Student: The target is a YopX protein domain-containing protein from Companilactobacillus: MKSQQIWIVKLNNKNDKLNQIMHKNLSYFFLTNQESQLLKDETLTDIPLDDHDPKKVKYVVGVPEETNLVVCLYRVSEKNLEIKDDHFTWIVGKEVDRIPEFNNLEVGDKIQ

The starting nanobody, numbered sequentially, is: QVQLQESGGGLVQAGGSLRLSCAASGSSSRFLVMGWYRQAPGKEREFVAAILGRRYAGYADSVKGRFTISRDNAKNTVYLQMNSLKPEDTAVYYCAVKLGLDDPTIYWGQGTQVTVSS

Here is the predicted structure of the unmutated complex.
């Protein structure tokens, strides 16, 4: 059962730096500031539009395709949403540890 | 603003076990990652084990199956159960904590010595 308020971004290996972070996240967990920002950008920016309405989304969840592990969670709002062409970006997202409204989904959980 | 206190190190014979503890104190209620690194004389500090969030554990290949990391979230304490210890596990073990992605600060403990005699 899917929530219209939660957007799951599948992180893939098209970006060499992101791919290294995803492997480090399993082996080294302690990201630098630059690595943390890259992960945030890949989760919140330049996302293709689909049949979800991004204006209804309150949470964005970053999930590497290879592991299905929740590695980051952001609270977002429509006022920080930017749509250009057929892609959208949340300019600002606030890091959170869990989503109470979705069975307390948290960093470190696996999504199947 | 986070202080880390390691305990549980010591001298043990090969094949033995030790349990390390690291208690985190300070004003923060949030801990994204808690874990352990180690440093042997003449070597660089290396990753041992960590917990992402409350329960997802990761291990270095050299300790998989022998070491178990666990976390007591109510006490903000992380444990490292080290079984089947080998002389090559001899090192100073450091607790490490990261509060969140938006705060990239890594807090380190002072270290606890583990010595495994043959």
């Amino acid at each position: 059962m899917k929530s219209q308020q939660i957007w799951i971004v599948k992180l893939n290996n098209k970006n060499d730096k992101l791919n290294q972070i995803m492997h480090k996240n399993l082996s080294y967990f302690f990201l630098t500031n630059q690595e943390s920002q890259l992960l945030k950008d890949e989760t919140l920016t330049d996302i293709p539009l689909d049949d979800h309405d991004p204006k209804k989304v309150k949470y964005v969840v970053g999930v590497p395709e290879e592991t299905n592990l929740v590695v980051c969670l952001y609270r977002v709002s429509e006022k920080n949403l930017e749509i250009k062409d057929d892609h959208f970006t949340w300019i600002v997202g606030k890091e959170v540890d869990r989503i109470p409204e979705f069975n307390n989904l948290e960093v470190g959980d696996k999504i199947q | 603003q986070v202080q880390l206190q390691e305990s549980g190190g010591g001298l043990v014979q090969a094949g033995g076990s030790l349990r390390l503890s690291c208690a985190a104190s300070g004003s923060s209620s949030r801990f994204l990652v808690m874990g352990w690194y180690r440093q042997a004389p003449g070597k660089e500090r290396e990753f041992v084990a960590a917990i992402l969030g409350r329960r997802y554990a990761g291990y270095a290949d050299s300790v998989k199956g022998r070491f178990t990391i666990s976390r007591d979230n109510a006490k903000n304490t992380v444990y490292l159960q080290m079984n089947s210890l080998k002389p090559e596990d001899t090192a100073v073990y450091y607790c490490a904590v990261k509060l969140g992605l938006d705060d990239p600060t890594i807090y380190w403990g002072q270290g606890t010595q583990v010595t495994v005699s043959s």

Tutor: All structures and binding effects here are predicted by computer rather than measured.

Student: What does p.Leu32Glu/p.Tyr56Thr do to the binder?

Tutor: Leu32 in CDR1 touches target Val107, and Tyr56 in CDR2 lies against target Leu26, Leu69, Gly108 and Lys110. The variant is expected to reduce affinity sharply. No reliable pose emerges, so lost hydrophobic contact is only a guess at the cause.

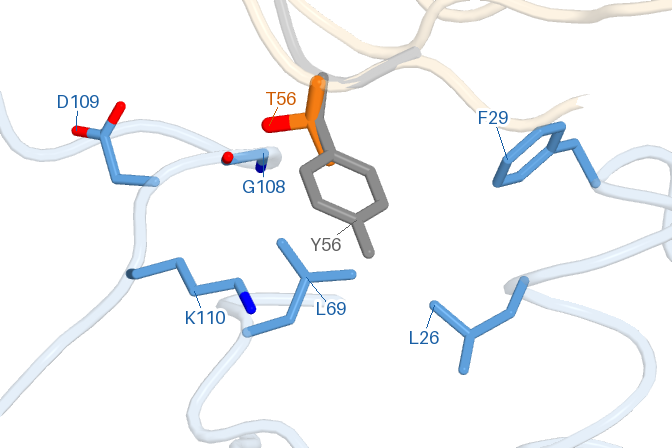
Edit p.Tyr56Thr, overlaid on the earlier pose near target Leu26, Leu69 and Lys110, with the old side chain gray, the new orange and the target blue. Dashes in these pictures mark polar contacts in a single prediction; the text follows the consensus of the predictions, so the two can differ.

Student: And p.Lys98Leu/p.Asp102Glu, in CDR3?

Tutor: Lys98 touches target Phe30 and hydrogen-bonds to the target's Leu31 backbone. Asp102 forms a salt bridge with target Lys40 but sits near acidic Glu95. A large drop in affinity is expected. Leu98 keeps the Phe30 contact without the hydrogen bond, and Glu102 still puts negative charge beside Glu95. Either could contribute.

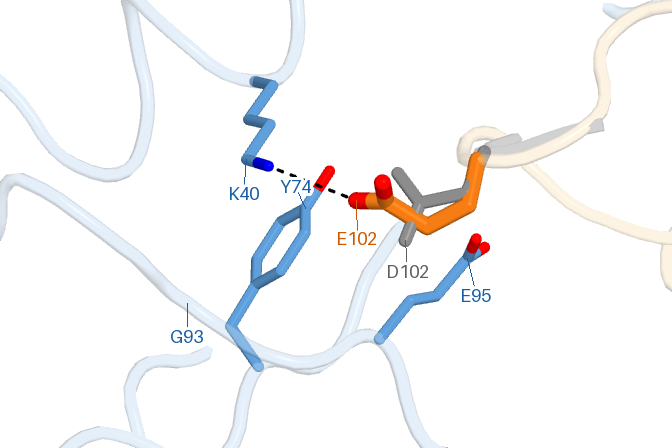
Edit p.Asp102Glu near target Lys40 and Glu95.

Student: What about p.Leu52Phe/p.Arg54Lys, in CDR2?

Tutor: Leu52 nestles among target Phe29, Leu69, Val107 and Gly108, while Arg54 pairs with target Glu106. These edits are expected to reduce affinity greatly. The pose is too uncertain to show why.

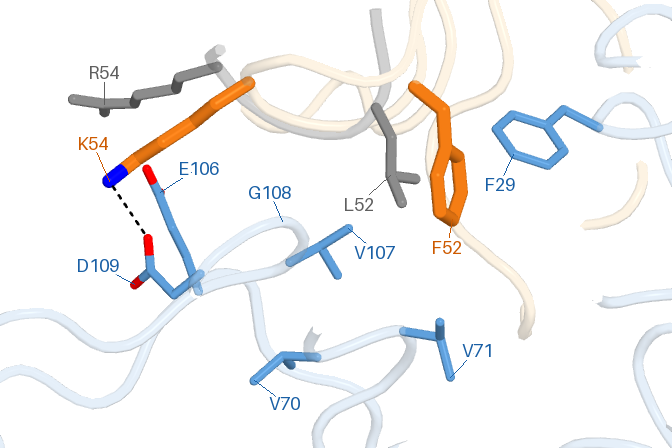
Edits p.Leu52Phe/p.Arg54Lys near target Phe29, Glu106 and Val107.

Student: How does p.Val33Ser/p.Lys98Gln fare?

Tutor: Val33 rests on target Phe29 and Phe30, and Lys98 bonds to the target's Leu31 backbone. This pair is expected to enhance affinity and becomes the incumbent, the design that later edits build on. Both new residues touch Phe30, as does binder Ala50 now. Unlike leucine, Gln98 keeps the backbone bond, and it may suit an aromatic neighbor better than charged lysine. Neither edit can claim sole credit.

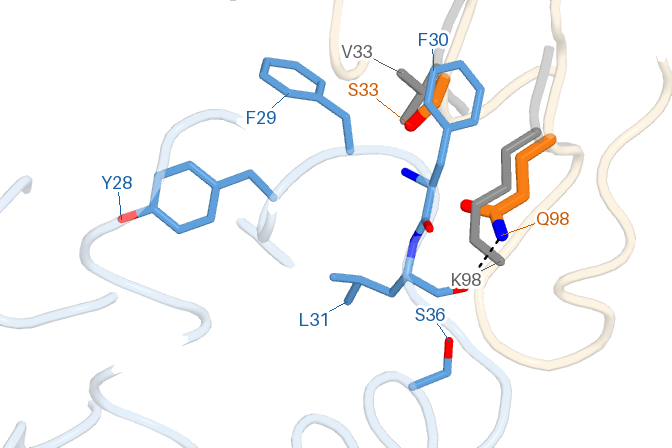
Edits p.Val33Ser/p.Lys98Gln near target Phe29, Phe30 and Leu31.

Student: Then p.Ser33Gly/p.Pro104Arg?

Tutor: Ser33 contacts target Phe30, and Pro104 lies against target Asn33. Affinity is expected to fall steeply. There is no dependable pose, though adding glycine and removing proline could loosen both loops.

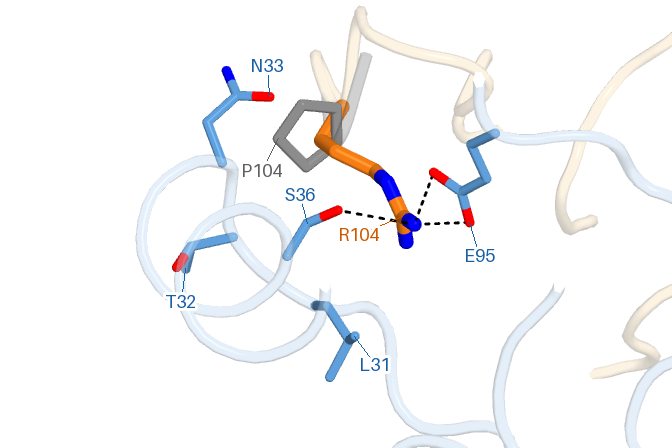
Edit p.Pro104Arg near target Thr32, Asn33 and Ser36.

Student: What happens with p.Gly35Tyr/p.Leu52Val?

Tutor: Gly35 only grazes target Phe30, while Leu52 contacts target Phe29 and Val107. The variant is expected to reduce affinity substantially. Tyr35 reaches target Tyr28 and Phe30, but the pose shifts, and binder Ser33, Phe47, Ala50 and Val52 each lose a contact with Phe29 or Phe30. The added bulk may displace the binder.

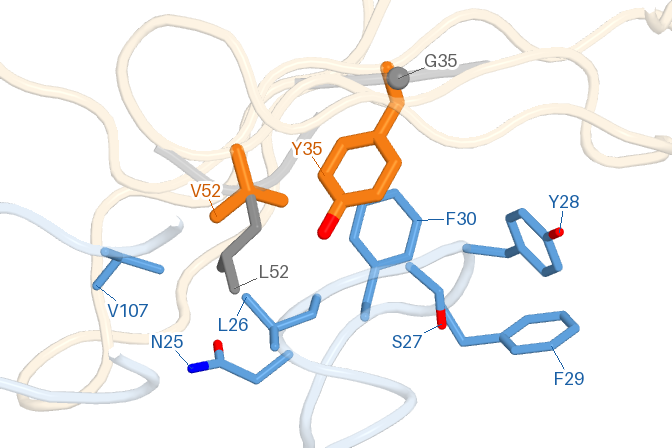
Edits p.Gly35Tyr/p.Leu52Val near target Tyr28, Phe29 and Phe30.

Student: And p.Leu32Arg/p.Asp102Ser?

Tutor: Leu32 touches target Val107. Asp102 pairs with target Lys40 and hydrogen-bonds to Glu95 despite their like charges. Together the edits are expected to enhance affinity, making this the incumbent. Arg32 keeps Val107 and adds hydrogen bonds to the target backbone at Tyr28 and Val71. Ser102 gives up the salt bridge but bonds to Glu95 without repulsion. Both plausibly help. Binder Arg30 also switches from target Glu95 and Asp97 to Glu106.

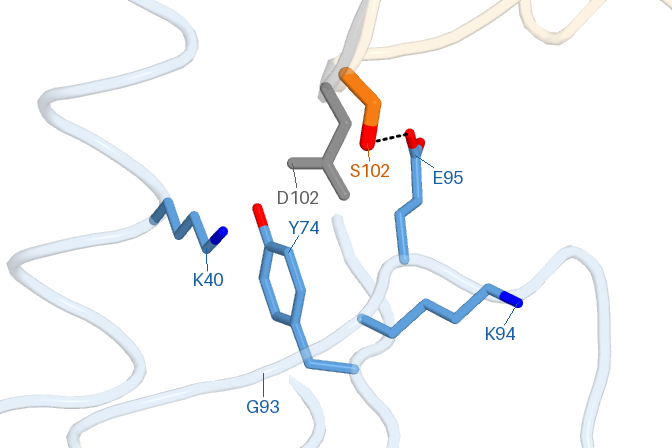
Edit p.Asp102Ser near target Lys40 and Glu95.

Student: What of p.Arg54Leu/p.Leu101Arg?

Tutor: Arg54 pairs with target Glu106. Leu101 touches target Leu31, Ser36 and Glu95, and its backbone bonds to Glu95. The expected effect is reduced affinity. Arg101 gains a salt bridge to target Asp97, but the Glu106 bridge from position 54 disappears, as do the Glu95 hydrogen bonds from 101 and 102. The new ion pair apparently cannot compensate.

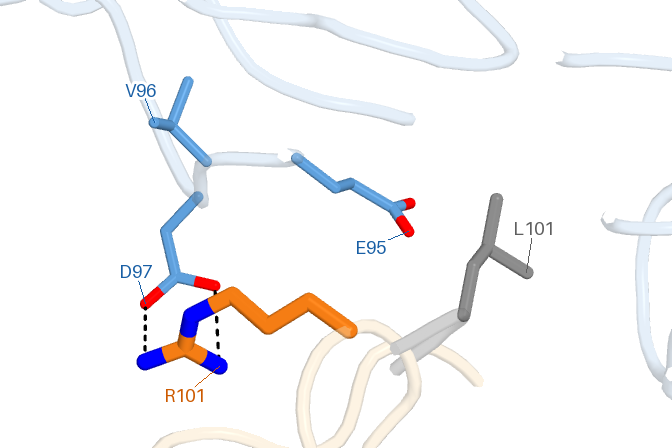
Edit p.Leu101Arg near target Glu95, Val96 and Asp97, with the old binder overlaid on the new pose.

Student: How about p.Tyr56Asp/p.Leu101Tyr?

Tutor: Tyr56 spans target Ser27, Phe29, Leu69, Gly108 and Lys110, while Leu101 sits by target Leu31, Ser36 and Glu95. Much lower affinity is expected. Asp56 finds target Lys24 and Tyr28 but leaves Phe29 and Lys110, and Tyr101 loses Leu31. The new polar bonds seem a poor exchange for that packing.

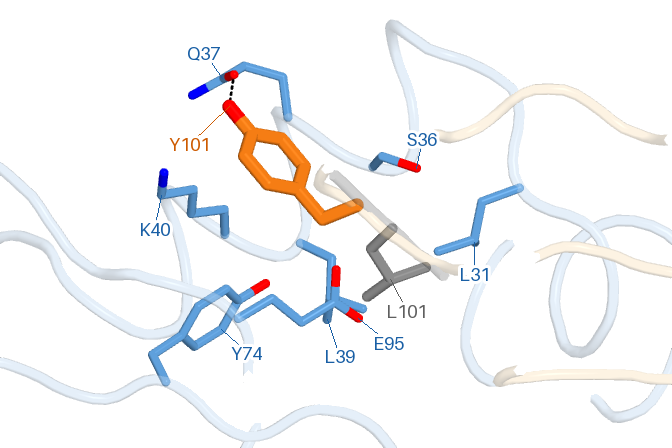
Edit p.Leu101Tyr near target Leu31, Ser36 and Glu95.

Student: What does p.Leu52Phe/p.Tyr56Leu do?

Tutor: Both old residues touch target Phe29, Leu69 and Gly108. The pair is expected to reduce affinity. Phe52 reaches target Tyr28 and Val71, but Leu56 retains only Leu69, and binder Arg32 loses target Val107. Hydrophobicity alone probably cannot replace tyrosine's broad ring.

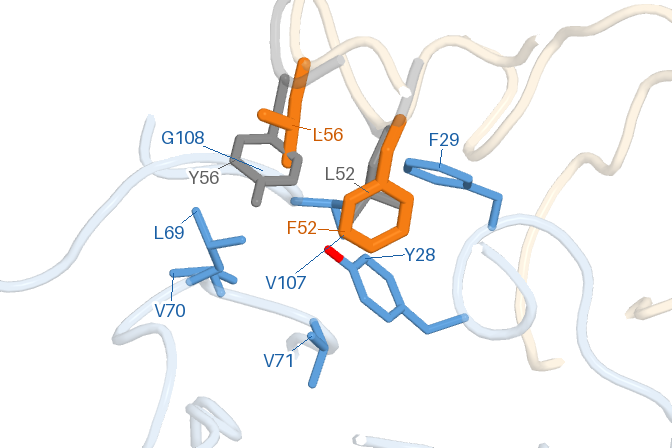
Edits p.Leu52Phe/p.Tyr56Leu near target Phe29, Leu69 and Val107.

Student: And p.Leu52Val/p.Ile106Tyr?

Tutor: Leu52 contacts target Phe29, Leu69, Val107 and Gly108, and Ile106 leans on target Phe30. Here the expected loss of affinity is large. Val52 no longer reaches Leu69 or Gly108, while Tyr106 gains no new partner. Valine may underfill its site, though tyrosine could share the blame.

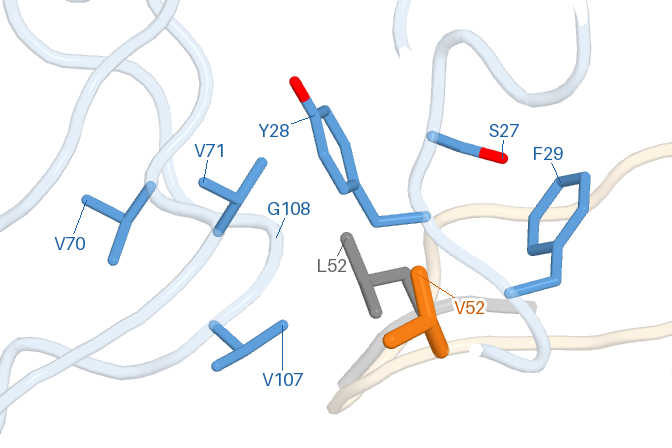
Edit p.Leu52Val near target Phe29, Val107 and Gly108.

Student: What follows from p.Leu101Asp/p.Ile106Val?

Tutor: Leu101 lies against target Leu31, Ser36 and Glu95, and Ile106 against target Phe30. This variant is expected to reduce affinity. Val106 keeps its contact. Asp101 pairs with target Lys40 but abandons Leu31 and Ser36 and brings negative charge beside Glu95, a likely cost.

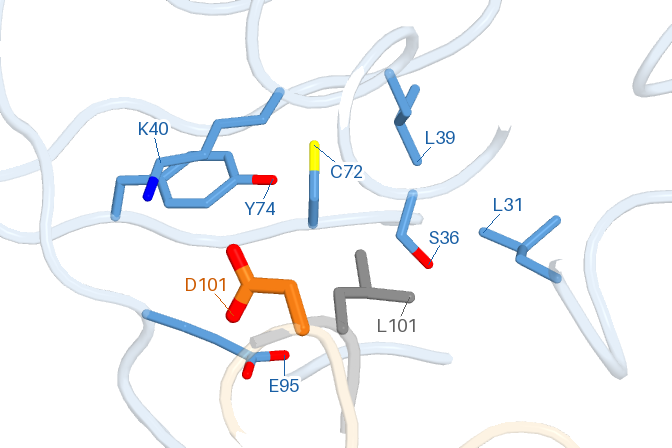
Edit p.Leu101Asp near target Leu31, Lys40 and Glu95.

Student: How does p.Ile51Asn/p.Gly100Ala compare?

Tutor: Ile51 just brushes target Phe29, and Gly100 target Glu95. Affinity is expected to stay about the same, so the incumbent remains. The replacements make equally little contact, which probably explains the tolerance.

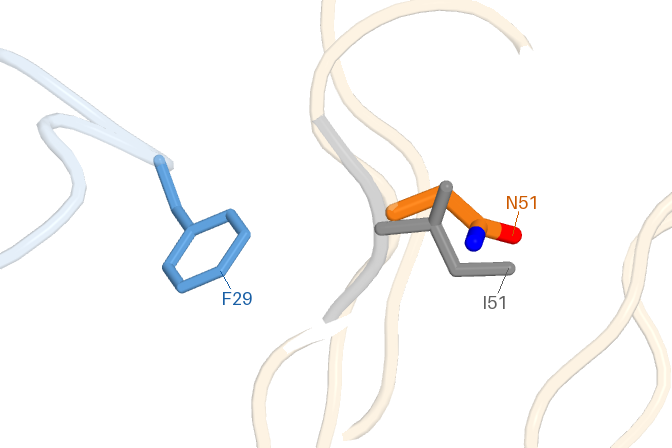
Edit p.Ile51Asn near target Phe29.

Student: And p.Ser33Ala/p.Arg54Lys?

Tutor: In the incumbent, Ser33 touches target Phe30 and bonds to the Phe29 backbone, while Arg54 pairs with target Glu106. Little change in affinity is expected, and neither edit is kept. Ala33 trades the hydrogen bond for packing on Phe29, and Lys54 preserves the salt bridge. Small size at 33 and positive charge at 54 may suffice.

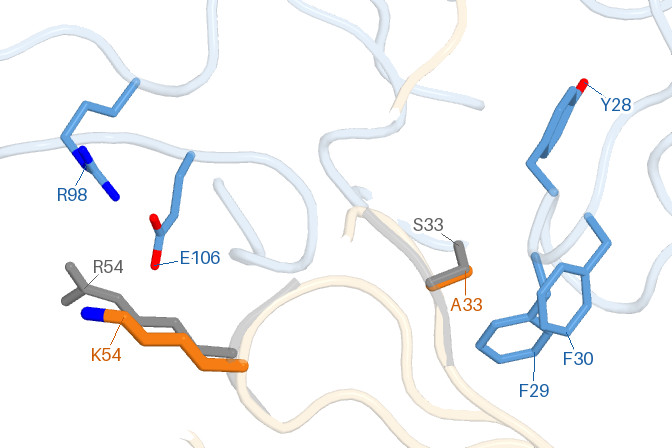
Edits p.Ser33Ala/p.Arg54Lys near target Phe29, Phe30 and Glu106.

Student: What about p.Ala50Gly/p.Leu52Ile?

Tutor: Ala50 touches target Phe29 and Phe30, and Leu52 sits between Phe29, Leu69, Val107 and Gly108. The edits are expected to reduce affinity. Gly50 hardly contacts the target, and Ile52 gains target Tyr28 but loses Leu69. Both the missing methyl group and the altered branching could worsen the fit.

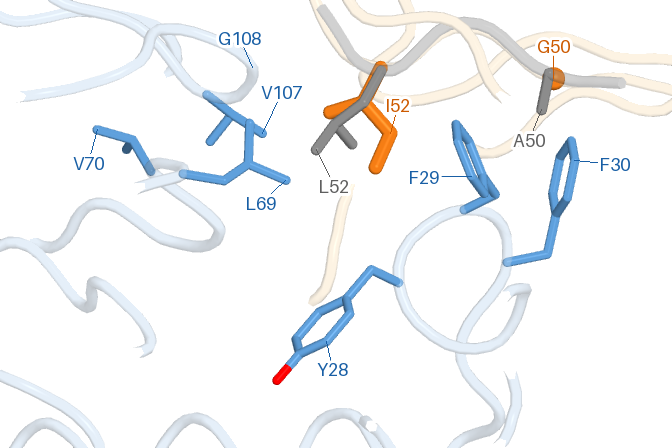
Edits p.Ala50Gly/p.Leu52Ile near target Phe29, Phe30 and Leu69.

Student: And p.Gly35Pro/p.Leu52Phe?

Tutor: Gly35 lies at the fringe of target Phe30, and Leu52 meets target Phe29, Leu69, Val107 and Gly108. Affinity is expected to drop sharply. Pro35 presses on Phe30 while binder Ala50 loses it, and Phe52 exchanges Leu69 for target Val71. Proline may crowd the site or strain the backbone, but its effect is not isolated.

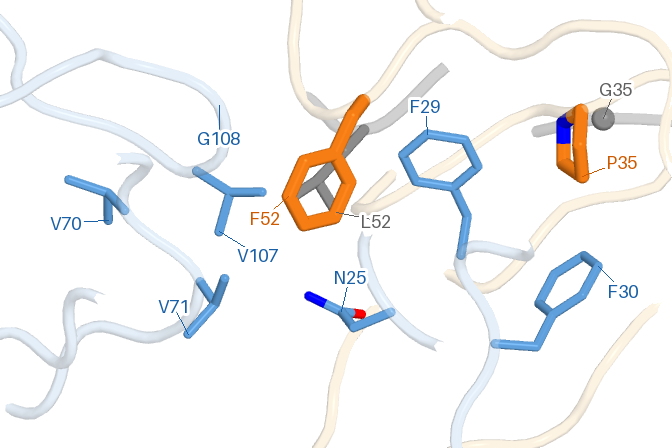
Edits p.Gly35Pro/p.Leu52Phe near target Phe29, Phe30 and Val71.

Student: Which design comes out best?

Tutor: The one carrying p.Leu32Arg/p.Val33Ser/p.Lys98Gln/p.Asp102Ser. It has a confidently predicted interface and is expected to enhance affinity greatly over the start: QVQLQESGGGLVQAGGSLRLSCAASGSSSRFRSMGWYRQAPGKEREFVAAILGRRYAGYADSVKGRFTISRDNAKNTVYLQMNSLKPEDTAVYYCAVQLGLSDPTIYWGQGTQVTVSS

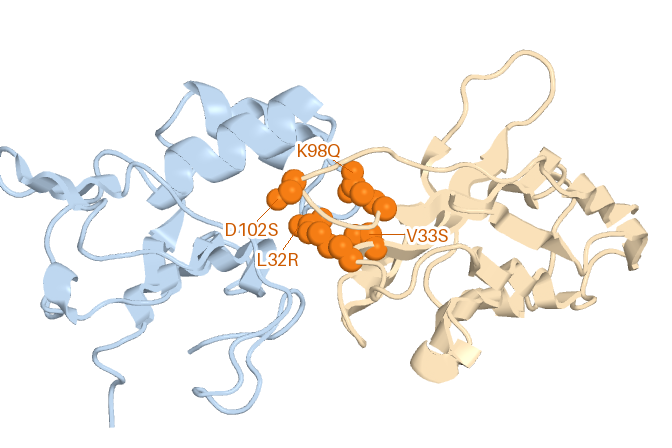
The final complex, with the target pale blue, the binder pale orange and the changed side chains as orange spheres.

Student: So what does this target want from a binder?

Tutor: The predictions favor close packing around target Phe29 and Phe30. On the binder, that means serine or alanine at 33, alanine at 50 and glycine at 35, supported by Tyr37, Phe47, Ala96 and Ile106. Leu52 and Tyr56 cover the neighboring patch around target Leu69 and Gly108, and every variant replacing either is predicted to bind less well.

They also favor Arg32 and Gln98 for hydrogen bonds to the target backbone, a positive residue at 54 facing target Glu106, and Leu101 with neutral Ser102 beside target Glu95.

They argue against negative charge near Glu95, larger residues at 35, and trading established packing for a new salt bridge. Since the edits all come in pairs, these single-position preferences remain inferences.